Scientist: The target is a periplasmic protein, with this sequence: MEKKITLYIVALASVVSAIDAESVKVTDGIHAVKTGVEIDGVPFTSKRQALDAVELTAKFGLETVVCSQKRVVKLA

The starting nanobody, numbered sequentially rather than by an antibody scheme, is: QVQLVESGGGLVQPGRSLRLSCAASGYISSNSIVAWYRQAPGKQRELVASILNETLTPYADSVKGRFTISRDNGKNTVYLQMNSLKPEDTAVYYCNVPSYKYWGQGTQVTVSS

Backbone model:
Amino acid sequence: MEKKITLYIVALASVVSAIDAESVKVTDGIHAVKTGVEIDGVPFTSKRQALDAVELTAKFGLETVVCSQKRVVKLA
Amino acid sequence: QVQLVESGGGLVQPGRSLRLSCAASGYISSNSIVAWYRQAPGKQRELVASILNETLTPYADSVKGRFTISRDNGKNTVYLQMNSLKPEDTAVYYCNVPSYKYWGQGTQVTVSS
């Protein structure tokens, strides 16, 4: 049995800009990244938590973005 | 509901160190974002440091290089190691999860000769 989940990964903007453009689609400020592409960032299962992280990192002067990525997990 | 309790404050001389603890009394995953804030008398609460994960731990410029935030492995405790303390670090220190509107009593840090 397979289940699809969506992760919301907060990453430095510089990390995301280095991903091949064909692997990324930006909609409403969210960087949807193809499954299987490695993203060096902090994963959350909640979009709200990811958006809070972007707001928090901005207060420290860091530029971050939210990436979304669907992953397939096998249920045991 | 998560409750975060601050401890470890005290009265110390300039140049000394303190370690603050932030303990969770309810569910909080090891991946939860935790931040330390401080508020000096007559001033607004300001952000000091945060731990997003073990490799992303931003600091305010005023404490960078002196303070270190860390998390107990697999536990609900976050620490703030404060080295080379200055009188300007005198404040009540609070920990919280971003967007959480409830604050604890905090822990007083006083740096004075």

All structures and binding outcomes here are computed predictions, and none has been measured.

What does Asn31Glu in the binder's CDR1 do?

Colleague: It is predicted to be tolerated, with little change. Asn31 only grazes target Phe44, and glutamate merely brushes Phe44 and Pro43. The starting sequence remains the working design.

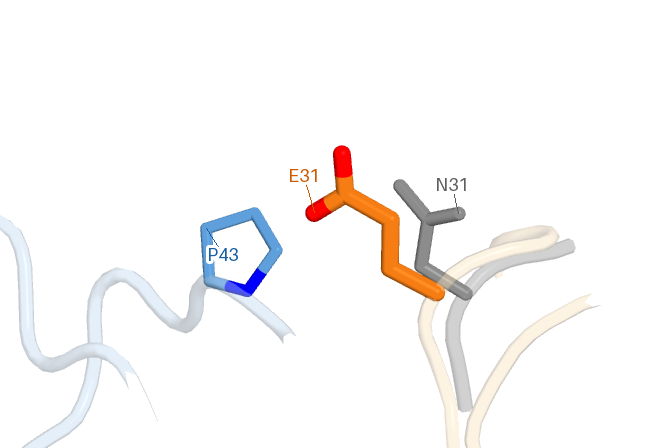
Asn31Glu beside target Pro43, with the old side chain gray, the new one orange and target residues blue. These views use one predicted model apiece and draw its polar contacts as dashes; some don't hold up in repeat predictions, and the text doesn't count them.

Scientist: And Pro58Met in CDR2?

Colleague: That is predicted to impair binding severely. Proline rests against target Phe60 and Leu62, while the mutant has no reliable docked structure. Methionine is hydrophobic too, so the ring's shape may matter.

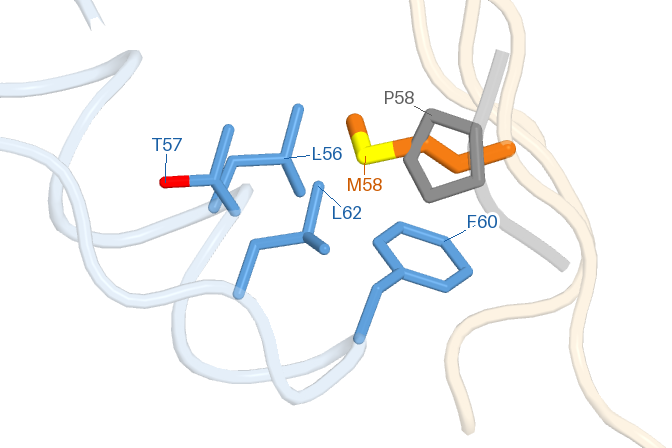
Pro58Met with target Leu56, Thr57, Phe60 and Leu62.

Scientist: What about Ile33Lys in CDR1?

Colleague: It is predicted to be very damaging. Isoleucine sits against target Phe44 and Ala53, a nonpolar patch that probably suits a charge poorly. The mutant cannot be placed with confidence.

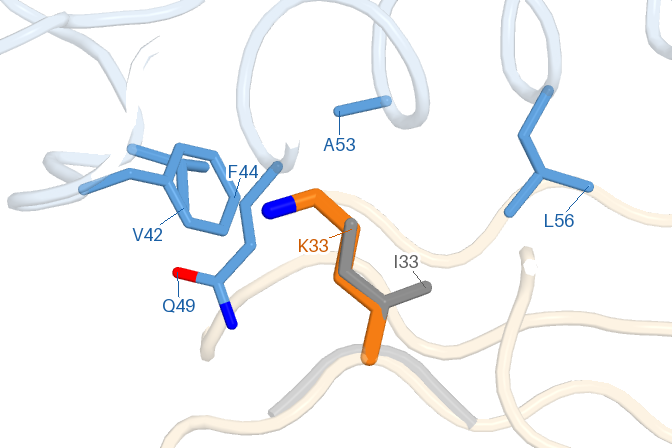
Ile33Lys overlaid on the earlier design's pose, near target Phe44 and Ala53.

Scientist: How does Pro58Gly fare?

Colleague: Predicted binding is greatly impaired, and the docking is uncertain. Glycine has no side chain to offer target Phe60 and Leu62, and it may loosen the backbone.

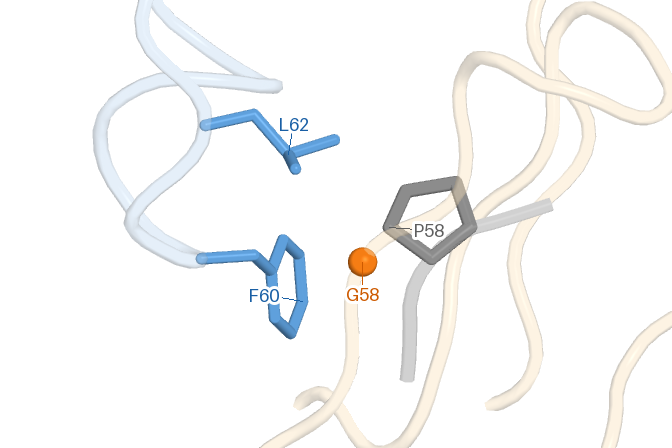
Pro58Gly with target Phe60 and Leu62.

Scientist: And Pro58Arg?

Colleague: This too is predicted to be very damaging, with no dependable pose. Flexible, tiny and charged replacements all fare badly, suggesting that this hydrophobic spot favors proline's compact rigidity.

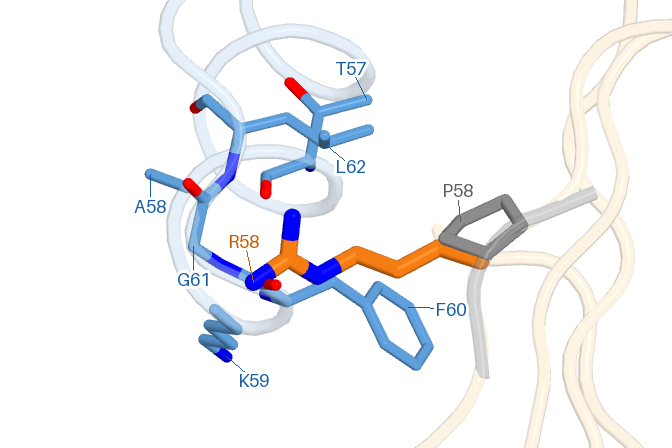
Pro58Arg overlaid on the earlier design's pose, near target Phe60 and Leu62.

Scientist: Suppose we combine Ile33Val, Ser50Ala, Leu56Asn and Ser99Asp?

Colleague: The set is predicted to impair binding sharply, leaving no convincing complex. It trims residues touching target Phe44, Ala53, Leu56 and Phe60, and makes the binder's contact with Val42 polar. In CDR3, Ser99 hydrogen-bonds to target Asp52, which could repel an aspartate. No single swap can be blamed.

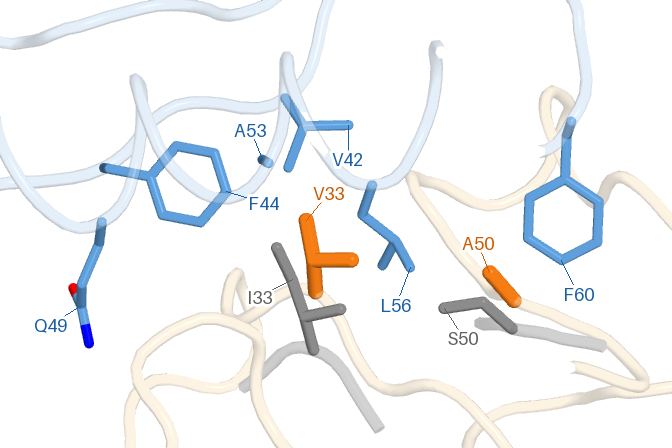
Ile33Val and Ser50Ala with target Phe44, Ala53, Leu56 and Phe60.

Scientist: What about Asn31Glu, Asn53Asp and Pro98Phe?

Colleague: Together they are predicted to improve binding, and this becomes the working design. In CDR3, Pro98 scarcely reaches target Asp52 and Leu56, whereas the larger phenylalanine lies against both, plus Glu55 and Lys59. Glu31 now presses on target Phe44 and Thr45, hydrogen-bonding to Thr45's backbone and side chain. Binder Asp53 keeps asparagine's contact with target Val42, which binder Leu52 now also touches. Asn31Glu alone changes little, so any benefit from it seems to need its partners.

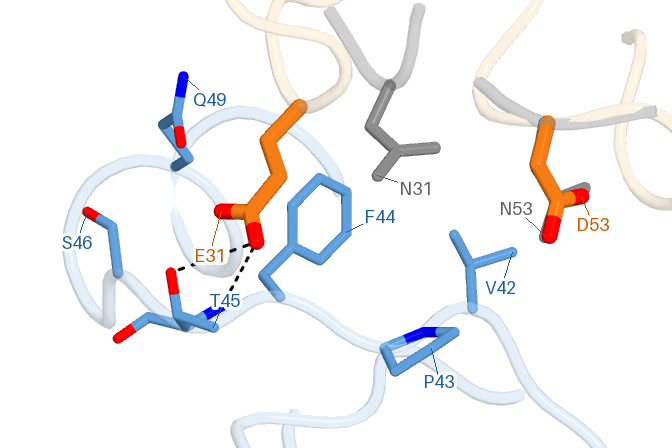
Asn31Glu and Asn53Asp near target Val42, Phe44 and Thr45, with the old binder overlaid on the new pose.

Scientist: From there, how about Glu31Ile, Tyr59Phe, Phe98Leu and Ser99Thr?

Colleague: That mutant is predicted to be highly damaging. Ile31 cannot make glutamate's hydrogen bonds and loses steady contact. Leu98 keeps target Asp52 and Leu56 but gives up Glu55 and Lys59, and binder Leu52 leaves target Ala53. Binder positions 59 and 99 stay marginal, so the other losses are likelier causes.

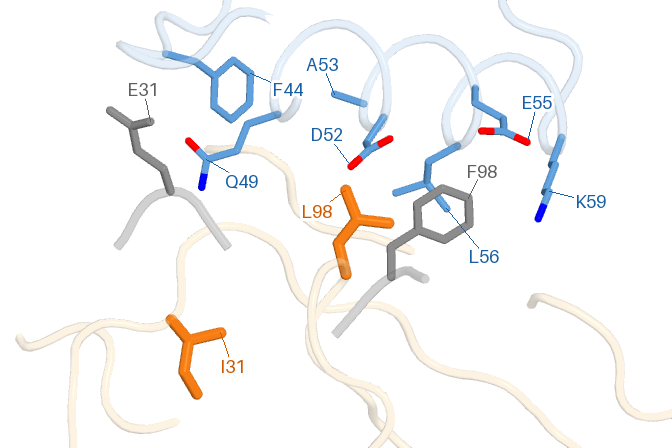
Phe98Leu and Glu31Ile with target Phe44, Asp52, Glu55, Leu56 and Lys59.

Scientist: And Asp53Glu, Pro58Met and Phe98Leu?

Colleague: They are predicted to impair binding heavily, and no trustworthy pose emerges. Residues touching target Val42, Phe60 and the helix around Leu56 all change. Pro58Met may be sufficient, given its earlier result alone.

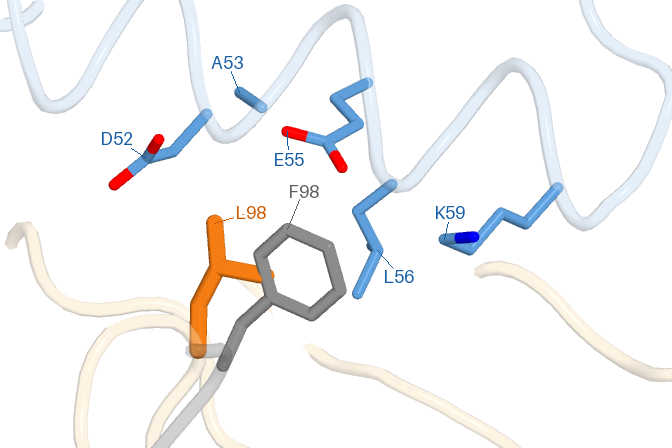
Phe98Leu overlaid on the earlier design's pose, near target Asp52, Glu55, Leu56 and Lys59.

Scientist: What does Leu56Phe in the binder's CDR2 do?

Colleague: It is predicted to be very damaging here. Leucine leans on target Val42, but the mutant has no reliable placement, so contacts cannot explain the loss. We keep leucine.

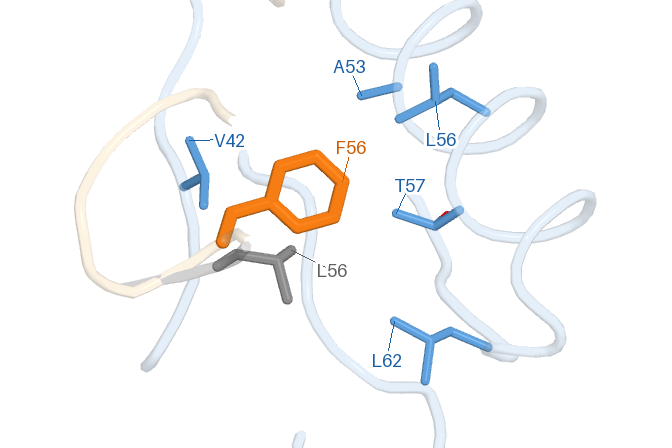
Binder Leu56Phe overlaid on the earlier design's pose, near target Val42, Thr57 and Leu62.

Scientist: And Ser99Lys?

Colleague: That swap is predicted to be advantageous and joins the working design. Ser99 by now hardly touches target Asp52. The long, positive lysine lies against it and forms salt bridges with both Asp52 and Glu55, a plausible source of the gain.

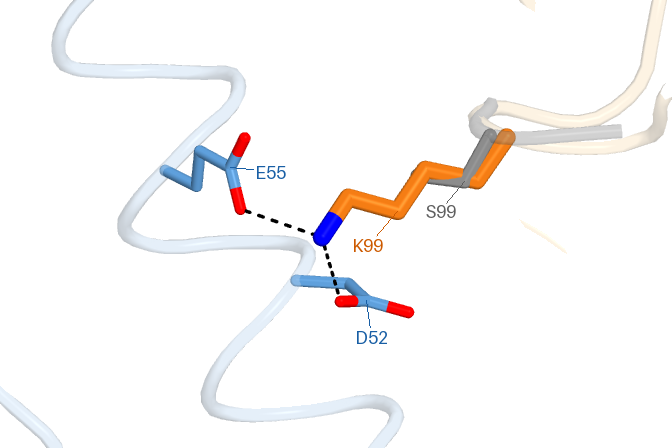
Ser99Lys with target Asp52 and Glu55.

Scientist: What happens with Glu31Lys, Leu52Ile and Asp53Leu?

Colleague: They are predicted to impair binding substantially. Lys31 trades the Thr45 hydrogen bonds for a backbone hydrogen bond to target Gln49. Binder position 52 shifts from target Val42 and Thr57 toward Phe44 and Leu56, and Leu53 adds Phe44. Meanwhile binder Ile33 loses Phe44, and Lys99 no longer lies against target Asp52. The new contacts apparently displace more useful ones.

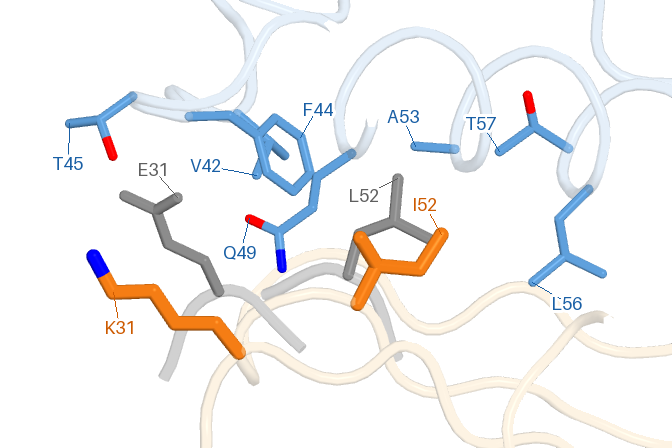
Leu52Ile and Glu31Lys with target Val42, Phe44, Thr45, Gln49 and Thr57.

Scientist: How about Ile33Leu, Ser50Ile and Leu56Val?

Colleague: A very damaging combination, by prediction, with no credible docking. The original residues touch target Phe44, Asp52, Ala53, Leu56, Phe60 and Val42. Isoleucine might crowd Ser50's space against Leu56 and Phe60, but the swaps cannot be separated.

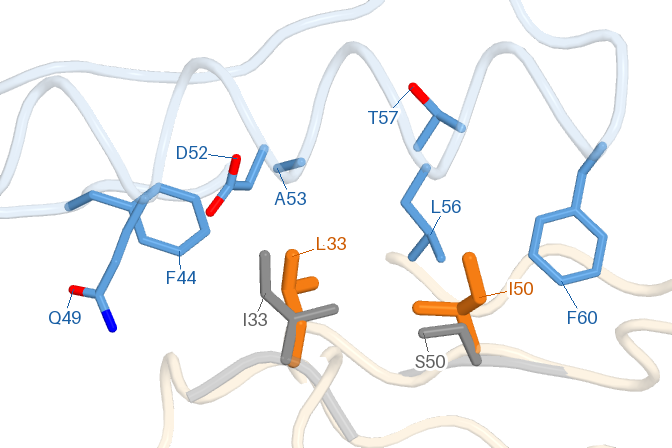
Ile33Leu and Ser50Ile overlaid on the earlier design's pose, near target Phe44, Leu56 and Phe60.

Scientist: And Ser32Lys, Ile33Leu, Leu56Phe and Tyr59Ile?

Colleague: This mutant is predicted to improve binding and becomes the working design. Binder Phe56 extends beyond target Val42 to Leu12, Thr57, Leu62 and Thr64, a largely hydrophobic surface suited to an aromatic ring. Leu33 keeps isoleucine's contacts and adds target Leu56, while Pro58 regains Leu62. Binder positions 32 and 59 still just skim target Gln49 and Phe60, respectively.

Leu56Phe alone was predicted to be very damaging before Lys99 arrived, so its value appears to depend on the rest of the binder. No swap earns sole credit.

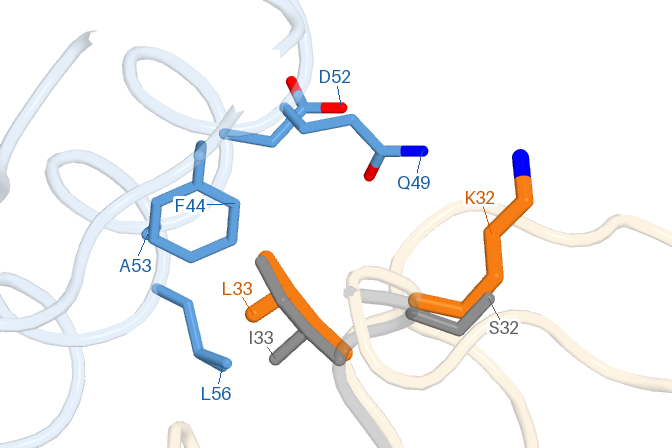
Ile33Leu and Ser32Lys with target Phe44, Gln49, Asp52, Ala53 and Leu56.

Scientist: What about Glu31Ser, Leu33Arg, Asp53Thr and Phe56Leu?

Colleague: They are predicted to impair binding. Ser31 loses steady contact, Arg33 loses target Phe44, and binder Leu56 only grazes Val42 and Leu62. Thr53 retains Val42, but binder Leu52 leaves target Ala53. Lys32 picks up Val42, Phe44 and a hydrogen bond to Pro43's backbone, apparently too little to compensate.

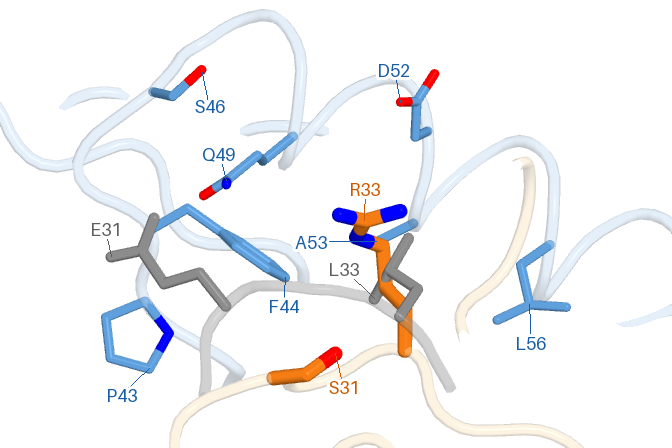
Leu33Arg and Glu31Ser with target Pro43, Phe44, Asp52, Ala53 and Leu56.

Scientist: And Lys32Thr?

Colleague: It is predicted to be tolerated, leaving things about level. Either residue only brushes target Gln49, although Glu31 gains a backbone hydrogen bond to it. The lysine seems dispensable, but the working design keeps it.

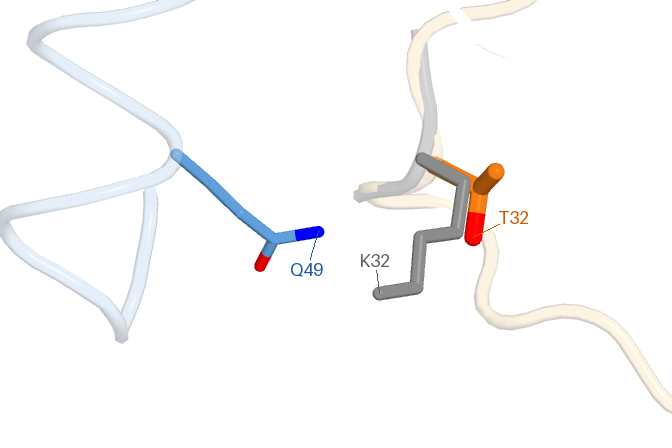
Lys32Thr beside target Gln49.

Scientist: How do Glu31Ile, Leu33Asn, Ile59Asn and Phe98Gly fare?

Colleague: They are predicted to be highly damaging. Ile31 and Gly98 make no lasting contact, and Lys99 loses its salt bridge to target Asp52. Asn33 hydrogen-bonds to target Gln49's backbone but drops Asp52 and Leu56, while binder position 59 stays peripheral. Binder Lys32 and Leu52 gain target Phe44, which seemingly cannot offset these losses.

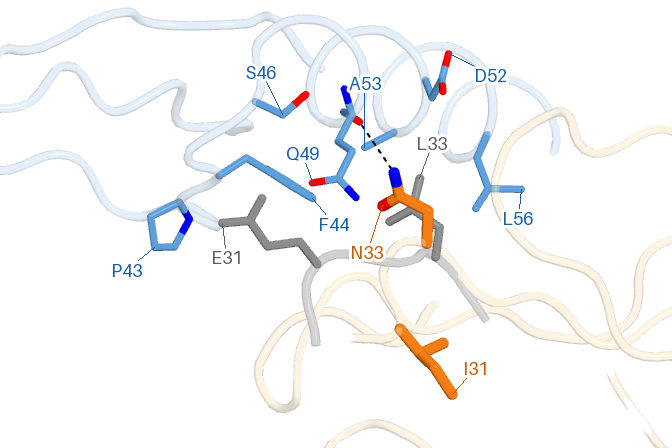
Leu33Asn and Glu31Ile with target Phe44, Gln49, Asp52, Ala53 and Leu56.

Scientist: Which design is best overall?

Colleague: The one carrying Asn31Glu, Ser32Lys, Ile33Leu, Asn53Asp, Leu56Phe, Tyr59Ile, Pro98Phe and Ser99Lys. It is predicted to bind far better than the start, with a confidently modelled interface.

Its sequence is: QVQLVESGGGLVQPGRSLRLSCAASGYISSEKLVAWYRQAPGKQRELVASILDETFTPIADSVKGRFTISRDNGKNTVYLQMNSLKPEDTAVYYCNVFKYKYWGQGTQVTVSS

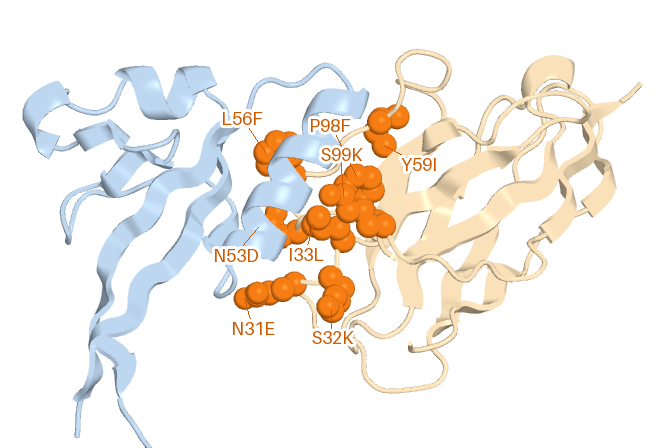
The whole final complex, with the target pale blue, the binder pale orange and side chains that differ from the start as orange spheres.

Scientist: So what does this target want from a binder?

Colleague: The predictions favor broad hydrophobic coverage with well-placed polar anchors. Binder Leu33 covers target Phe44 and Ala53, Phe56 spans the patch around Val42 and Leu62, and Phe98 lies along the helix from Asp52 to Lys59. Glu31 hydrogen-bonds to target Thr45, and Lys99 pairs with Asp52 and Glu55. Glu31 and Phe56 appear useful only in combination with other swaps.

The favored design also keeps binder Pro58, small Ser50 and framework Leu47 against target Phe60, with Leu52 and Asp53 beside target Val42. Binder positions 32 and 59 contribute little direct contact. The predictions argue against replacing Pro58 or putting a positive charge at 33 and, less certainly because those swaps come in groups, against shrinking Phe98 or giving up Glu31's hydrogen bonds.